# Fitting a helical minibinder to a bacterial four-helix bundle protein

The binder covers a mostly helical surface on its target, a bacterial four-helix bundle protein. Leucine and isoleucine side chains give this surface a hydrophobic patch. Around them lie glutamates, glutamines, an arginine and a histidine, while a neighbouring loop contributes a tyrosine.

Target sequence: MHNFKELKIWQKAIKVAEQVYILSSRFPSEEKYGLISQIRRSAISIPSNIAEGAGRNTNGEFKNFLGIANGSTNELCTQLIISEHLKLISEENIKPIINDLMEIQKMNFTLIKKFTN

The binder has 70 residues, and its two main helices are called helix 1 and helix 2.

Starting binder sequence: SEEKRQAAAYYKRLKKWLPRDDRFYKRAYEEARDSEEDAEAIRAAYYDRQLIKKGTKRLLRKIKRYLAAQ

Computed backbone of the complex, before any changes:
């Protein structure tokens, strides 16, 4: 069992989730139950699945939850791109978050490879 | 394009997600209907999920239009 709070990938995922909450608070109120809700759910899912995997008993289980976190990373990236295309936010404002998501994916791949038998 | 493929995959996942989420909260509401103490919070959450259902359907339409315009 891993101490998930010491994992750099988890720490970065928490920071991304905080930035997503701040960024999406500027969306029009009509998106409160639409895109805002979906984006925030995806953002929380990343660190939640990393922590869940770290709490499991085997490296195989950890790898499985890291895979789910990677799926959420791709989904959040897609949602941010859609948000920019729908003109809810500028490319300049999503770029730092997209860069952080790319780093999370690189860290995730490294951890998954480490635990692949 | 890669962005178009990702948006189309997201559309399919979101469309599948919505009825599963709705059924989960509907069941919680029905079970809480007979309980006085927890009923208010669960009723409020279920009503919020109805708003999420409508907002999600609107989002699905926006993504569909985006995909058609590419």
């Amino acid at each position: 069992m891993h101490n998930f709070k010491e994992l750099k990938i988890w720490q970065k995922a928490i920071k991304v989730a905080e930035q997503v909450y701040i960024l999406s608070s500027r969306f029009p109120s009509e998106e409160k139950y639409g895109l805002i809700s979906q984006i925030r759910r995806s953002a929380i899912s990343i660190p939640s699945n990393i922590a869940e995997g770290a709490g499991r008993n085997t490296n195989g289980e950890f790898k499985n939850f890291l895979g789910i976190a990677n799926g959420s990373t791709n989904e959040l990236c897609t949602q941010l791109i859609i948000s920019e295309h729908l003109k809810l936010i500028s490319e300049e404002n999503i770029k730092p978050i997209i860069n952080d998501l790319m780093e999370i994916q690189k860290m995730n791949f490294t951890l998954i490879k480490k635990f692949t038998n | 394009s890669e962005e178009k493929r990702q948006a189309a995959a997201y559309y399919k996942r979101l469309k599948k997600w919505l009825p599963r989420d709705d059924r989960f909260y509907k069941r919680a509401y029905e079970e809480a209907r007979d309980s006085e103490e927890d009923a208010e919070a669960i009723r409020a959450a279920y009503y919020d999920r109805q708003l999420i259902k409508k907002g999600t359907k609107r989002l699905l339409r926006k993504i569909k239009r985006y995909l058609a315009a590419q």

All structures and effects on binding described here are computed predictions, not measurements. Each round makes one or more mutations in the template, the best design so far, and compares the variant with it. Mutations always refer to the binder.

## Round 1: L14Y and I52T

The predicted outcome for L14Y with I52T, relative to the starting template, is a loss of binding. Binder Leu14 in helix 1 becomes a larger aromatic residue, and Ile52 in helix 2 becomes smaller and more polar. Neither design can be placed reliably on the target, so contacts cannot explain the result.

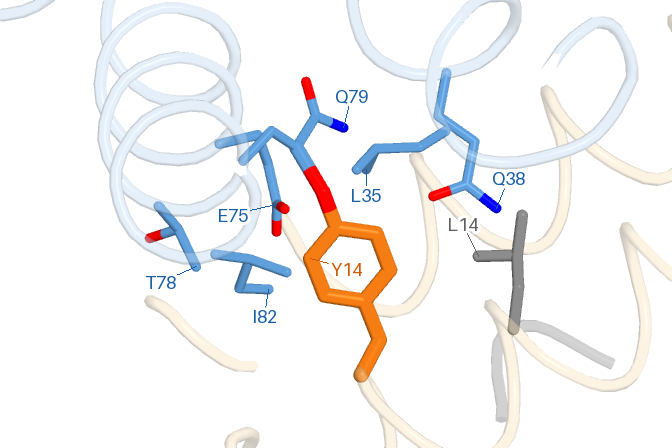
L14Y is shown near target Leu35, Gln38, Glu75, Thr78, Gln79 and Ile82, with the template overlaid on the variant's pose, the old side chain gray, the new one orange and target residues blue. Each close-up shows one of several predicted models, with close polar atoms joined by dashes; a bond that most other predictions lack is treated as absent in the text.

## Round 2: L59W

Against the target, the L59W form is predicted to perform worse than the template. This helix 2 position stays hydrophobic but gains a bulky ring system. Tryptophan may be hard to accommodate, although without a dependable pose for either design this is conjecture.

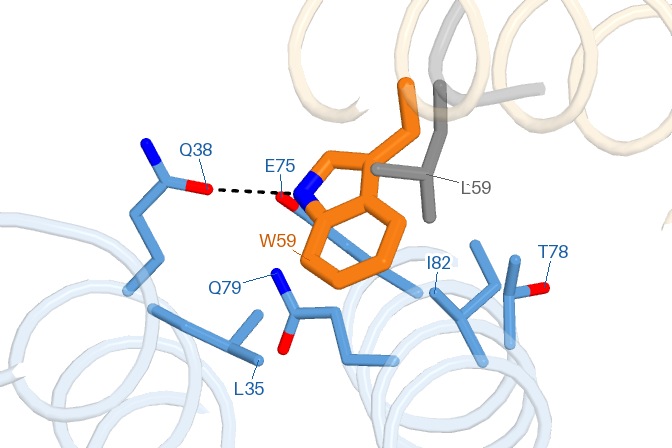
L59W is shown with target Leu35, Gln38, Glu75, Thr78, Gln79 and Ile82, the template overlaid on the variant's pose.

## Round 3: R13P and I63Q

Together, R13P and I63Q seem to hurt predicted binding. Proline interrupts backbone hydrogen bonding and could disturb helix 1, while glutamine makes a hydrophobic position in helix 2 polar. Either could be responsible, and the placement of both designs is uncertain.

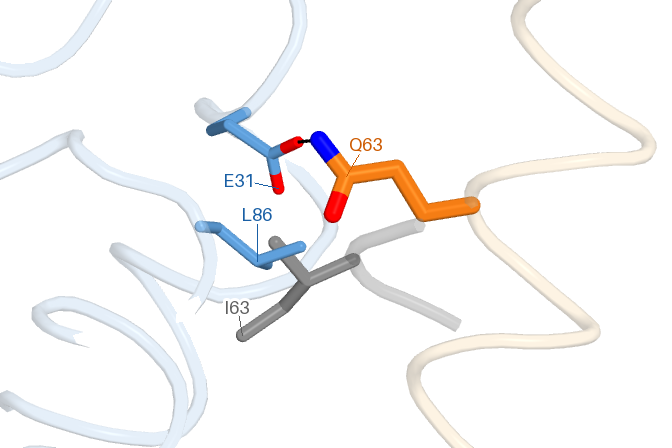
I63Q is shown with target Glu31 and Leu86, the template overlaid on the variant's pose.

## Round 4: W17Q and L59G

Given W17Q and L59G, binding is expected to diminish. Each binder helix gives up a large hydrophobic side chain, and glycine also tends to destabilize helices. There are no trustworthy contacts with which to separate these effects.

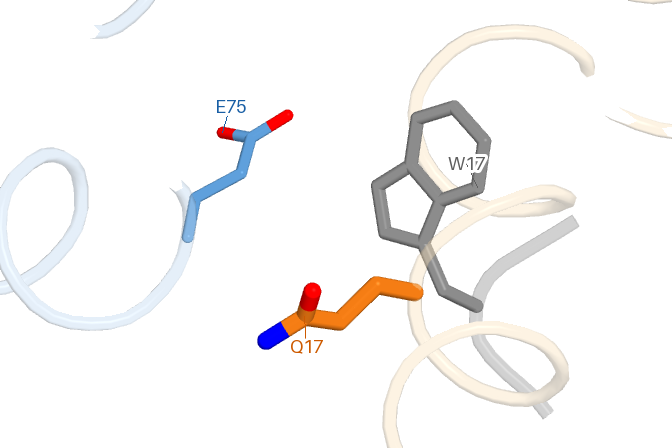
W17Q is shown with target Glu75, the template overlaid on the variant's pose.

## Round 5: L14S

With L14S, modelled binding deteriorates relative to the template. Serine offers less nonpolar surface than leucine and favors a helix less. The loss belongs to this single mutation, but its structural cause is unclear because neither design docks convincingly.

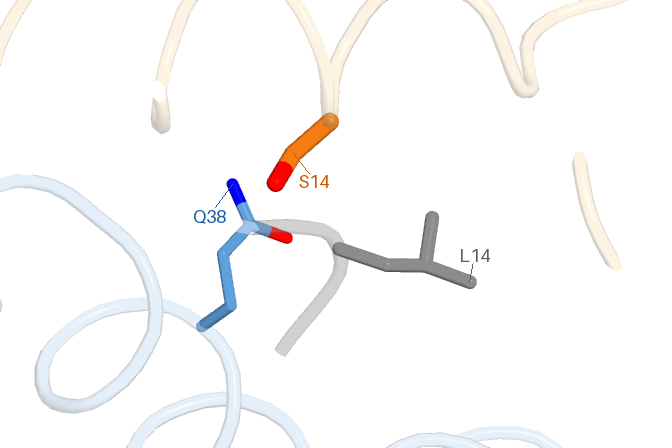
L14S is shown with target Gln38, the template overlaid on the variant's pose.

## Round 6: R13K, L14H and L51F

After R13K, L14H and L51F, the binder is predicted to lose affinity. Position 13 keeps its positive charge, while two leucines give way to rings. Again no reliable geometry accounts for the result, and the starting design remains the template.

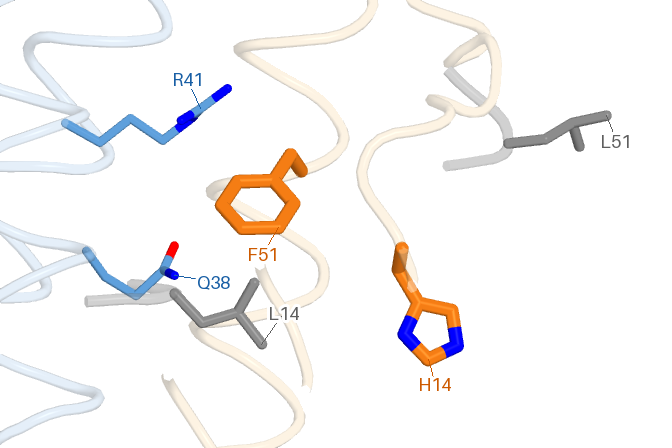
L51F and L14H are shown with target Gln38 and Arg41, the template overlaid on the variant's pose.

## Round 7: A7I and E37P

The predicted outcome for A7I with E37P is a large gain in binding over the template. The binder now takes a well-defined position, in which Ile7 of helix 1 rests against target Ile82. Isoleucine reaches farther than alanine and offers a suitable nonpolar partner for that residue.

Binder Pro37 lies in a loop and makes no lasting contact with the target, though it may help by restricting the loop's shape. The two contributions cannot be separated, and both mutations pass into the new template.

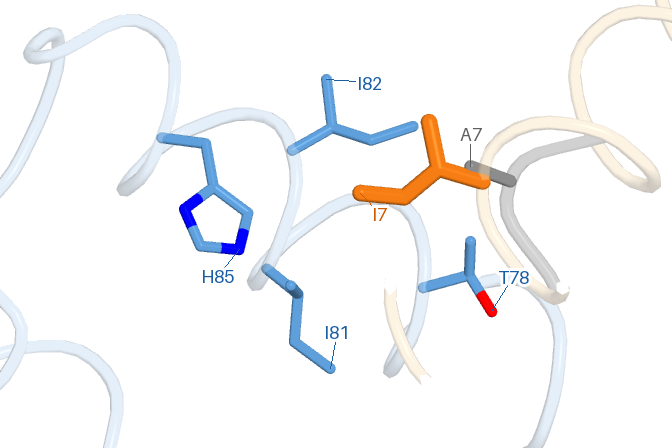
A7I is shown with target Thr78, Ile81, Ile82 and His85.

## Round 8: I7F and L14Q

The form carrying I7F and L14Q is predicted to perform far worse than the template. Beforehand, binder Ile7 lies against target Ile82 and binder Leu14 against target Gln38. Afterward, the complex has no reliable arrangement. The ring may fit poorly at position 7, or position 14 may need its nonpolar side chain. Neither mutation is kept.

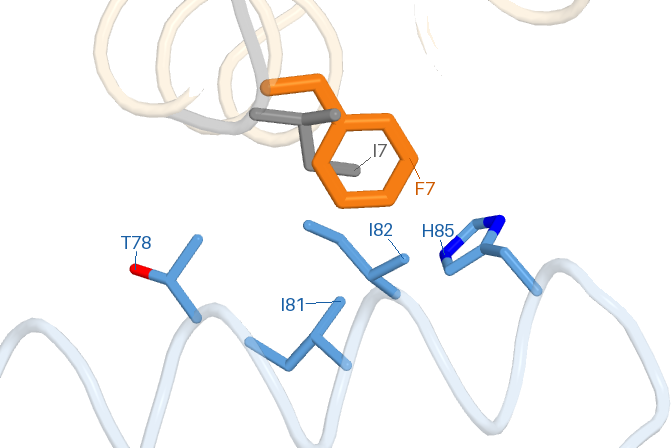
I7F is shown with target Thr78, Ile81, Ile82 and His85.

## Round 9: I7N and R58T

I7N and R58T together seem to hurt predicted binding severely. Asparagine puts a polar amide where binder Ile7 meets target Ile82. In helix 2, threonine is probably too short to reproduce the hydrogen bond from binder Arg58 to the backbone of target Glu30. The variant cannot be placed with confidence, and the template stands.

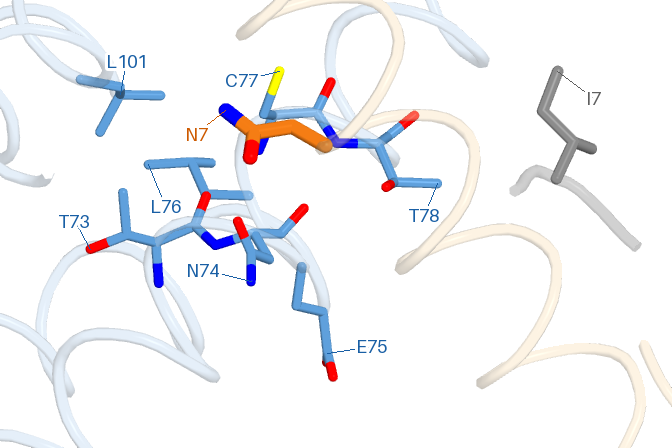
I7N is shown with target Thr73, Asn74, Glu75, Leu76, Cys77, Thr78 and Leu101, the variant overlaid on the template's pose.

## Round 10: Y10T, T56L and Y66N

Given Y10T, T56L and Y66N, binding is expected to diminish greatly. In the template, binder Tyr10 nestles against target Glu75, Thr78, Gln79 and Ile82 and forms a hydrogen bond with Gln79. Binder Tyr66 both contacts and hydrogen-bonds to target His85, whereas binder Thr56 only grazes target Tyr33, Gly34 and Gln38.

The variant has no settled pose and is discarded. Removing two aromatic contacts is a plausible cause, although T56L may also contribute.

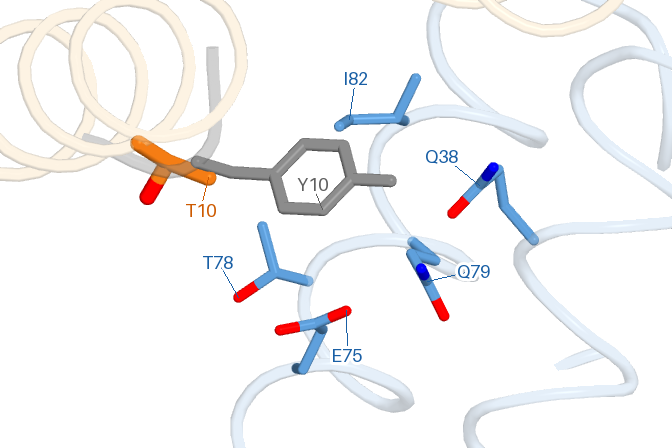
Y10T is shown with target Gln38, Glu75, Thr78, Gln79 and Ile82, the variant overlaid on the template's pose.

## Round 11: Y66W

With Y66W, modelled binding improves over the template. Near the end of helix 2, Trp66 still lies against target His85 but lacks the hydrogen bond that tyrosine makes. Binder Arg58 also loses its hydrogen bond to the backbone of target Glu30.

The broader indole ring may cover the histidine well enough to outweigh these losses, a reminder that hydrogen bonds alone do not rank designs. Y66W is carried forward.

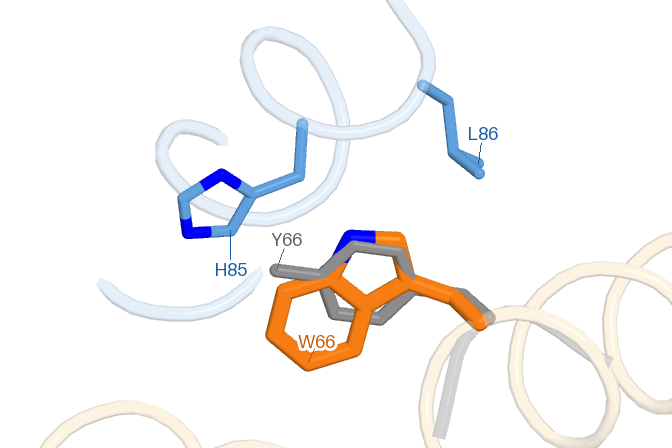
Y66W is shown with target His85 and Leu86.

## Round 12: L14Y and L51H

After L14Y and L51H, the binder is predicted to suffer a large loss of affinity. In this template, Leu14 only brushes target Gln38, while binder Leu51 leans on Tyr33 in the target's loop. Histidine may be too polar to replace that leucine, and tyrosine may crowd position 14. The variant's placement is too uncertain to test either idea, and both mutations are dropped.

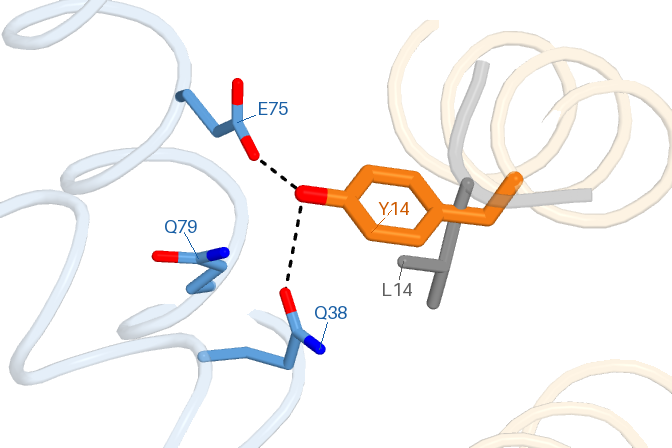
L14Y is shown with target Gln38, Glu75 and Gln79.

## Round 13: Y10F and R58T

The computed outcome for Y10F with R58T is a large loss of binding. Phenylalanine lacks the hydroxyl with which binder Tyr10 can bond to target Gln79. Threonine lacks the charge for the salt bridge that binder Arg58 now makes with target Glu30. No dependable pose remains, and this pair alone cannot show which removal matters more. The template is unchanged.

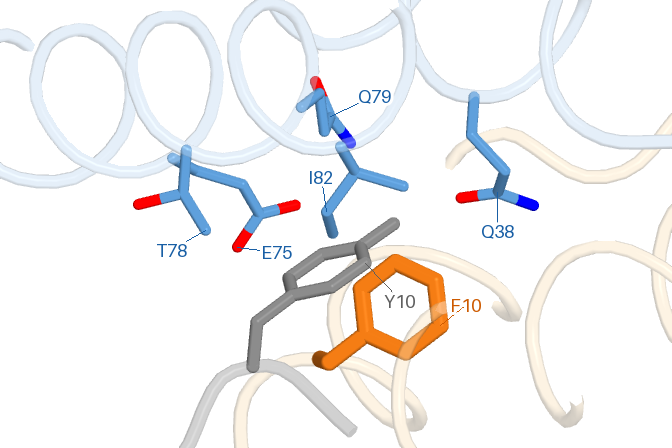
Y10F is shown with target Gln38, Glu75, Thr78, Gln79 and Ile82, the variant overlaid on the template's pose.

## Round 14: I7M

Against the target, the I7M form is predicted to perform far worse than the template. Binder Ile7 sits against target Ile82, but with methionine the binder loses its defined position. Since both side chains are nonpolar and similar in size, the result suggests that isoleucine's branched, less flexible shape matters. Ile7 is retained.

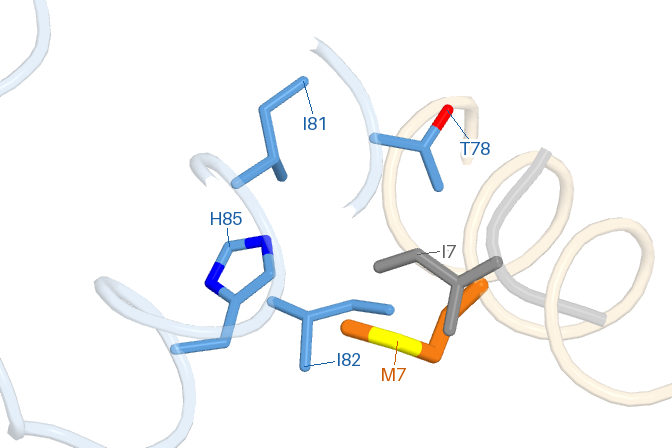
I7M is shown with target Thr78, Ile81, Ile82 and His85, the variant overlaid on the template's pose.

## Round 15: W17R, D21E and D48E

W17R, D21E and D48E together seem to help predicted binding. In helix 1, Trp17 rests on target Gln38 and Arg41. Its replacement, Arg17, forms a hydrogen bond with Gln38 and a salt bridge with target Glu75, although it brings a positive charge close to Arg41.

Neither original aspartate has a persistent target contact. The longer binder Glu21 forms a salt bridge with target Arg41, perhaps offsetting the repulsion between the arginines, while Glu48 in helix 2 just reaches target Tyr33. Elsewhere, binder Glu3 gains contact with target Ile81, and binder Arg13 loses its salt bridge with target Glu75.

Complementary charges plausibly suit this polar region, but no single mutation can be credited. All three enter the template.

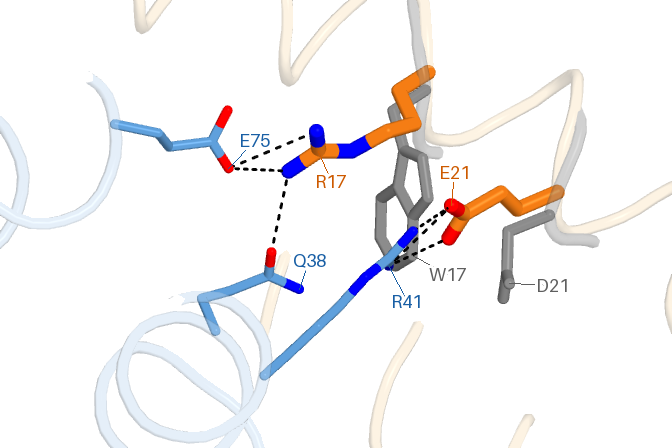
W17R and D21E are shown with target Gln38, Arg41 and Glu75.

## Round 16: K62W and W66Y

Given K62W and W66Y, binding is expected to diminish. Lys62 in binder helix 2 forms salt bridges with target Glu30 and Glu31 and lies against Leu86. Tryptophan contacts target Ile82, His85 and Leu86 but gives up the charge pairing. Binder Tyr66 regains its hydrogen bond to target His85, and binder Glu48 settles against target Tyr33.

The added contacts apparently do not repay the lost salt bridges, the reversal of round 11, or both. The template keeps Lys62 and Trp66.

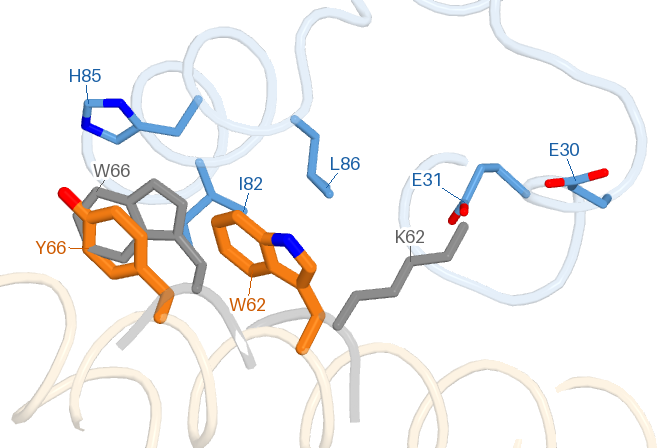
K62W and W66Y are shown with target Glu30, Glu31, Ile82, His85 and Leu86.

## Round 17: Y10F

With Y10F alone, modelled binding deteriorates sharply. Binder Phe10 still contacts target Glu75, Thr78, Gln79 and Ile82, and binder Arg17 gains packing against target Arg41, but the hydrogen bond to Gln79 disappears.

Unlike round 13, this comparison isolates the tyrosine hydroxyl. Its hydrogen bond appears important, perhaps because the ring otherwise covers a polar amide without offering it a partner. Tyr10 stays.

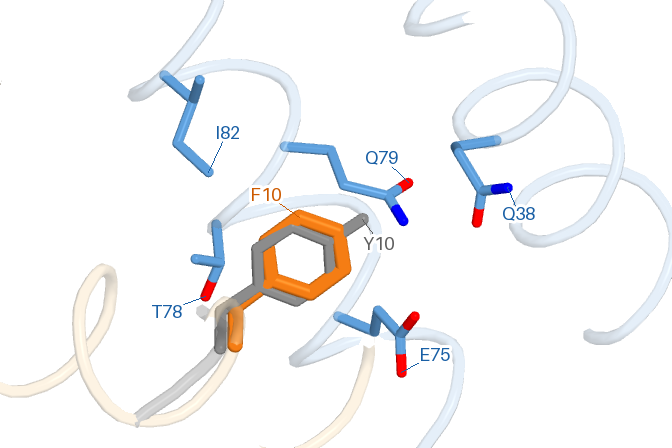
Y10F is shown with target Gln38, Glu75, Thr78, Gln79 and Ile82.

## Round 18: Q6L, I7F and I52T

After Q6L, I7F and I52T, the binder is predicted to show a large loss of affinity. Binder Gln6 lightly touches target Thr78 and Ile81, and leucine there only grazes Thr78. Binder Phe7 extends the contact with target Ile82 to Ile81 and His85. Binder Ile52 packs against target Tyr33, whereas threonine merely skims Tyr33 and Ser37, although binder Glu48 gains packing on that tyrosine.

A wider contact at position 7 need not be a better fit, and the weakened contact at position 52 may also be costly. None of these mutations is kept.

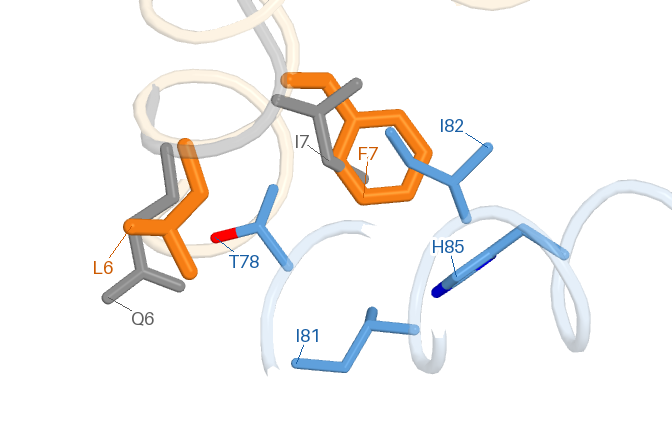
I7F and Q6L are shown with target Thr78, Ile81, Ile82 and His85.

## The resulting design

The best design in the series is the template from round 15, which carries A7I, W17R, D21E, E37P, D48E and Y66W. It is predicted to bind far better than the starting design, with a confidently modelled interface.

Final binder sequence: SEEKRQIAAYYKRLKKRLPREDRFYKRAYEEARDSEPDAEAIRAAYYERQLIKKGTKRLLRKIKRWLAAQ

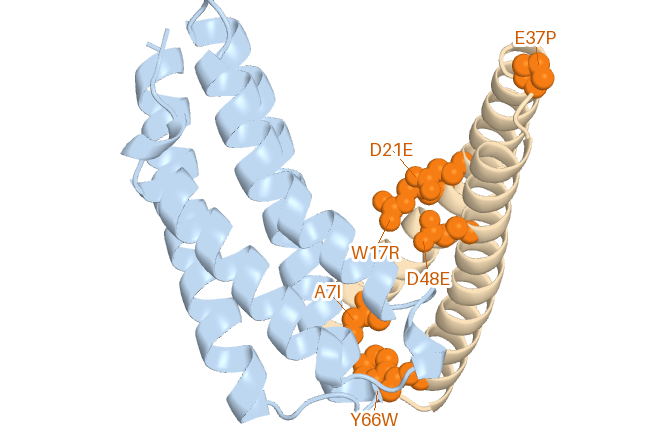
The final complex is shown with the target pale blue, the binder pale orange and the side chains that differ from the start as orange spheres.

## What this target wants from a binder

On binder helix 1, the predictions favor isoleucine at position 7 against target Ile82, and tyrosine at position 10 to combine packing with a hydrogen bond to target Gln79. Single mutations support both choices. Binder Arg17 and Glu21 complement target Gln38, Glu75 and Arg41, though they are tested only together with Glu48. Binder Glu3 adds contact with target Ile81 and a hydrogen bond to His85.

On helix 2, the predictions favor tryptophan over tyrosine at position 66, beside target His85. They also appear to favor a positive residue at position 62, near target Glu30 and Glu31. Aliphatic side chains supply further packing: binder Leu51 and Ile52 meet target Tyr33, binder Leu59 meets target Leu35, and binder Ile63 meets target Ile82. Binder Thr56 forms a hydrogen bond with target Gln38. Most of these positions are never varied alone, so their individual importance is less certain.

The predictions argue most clearly against methionine at binder position 7 and against removing the hydroxyl at position 10. Serine at 14 and tryptophan at 59 are each unfavorable in the starting design. Combined mutations also suggest avoiding aromatic or polar residues at 7, other replacements for Leu14, and polar residues at 51 and 52. Overall, the favored binder matches the shape of the target's nonpolar side chains and supplies partners for the polar groups around them.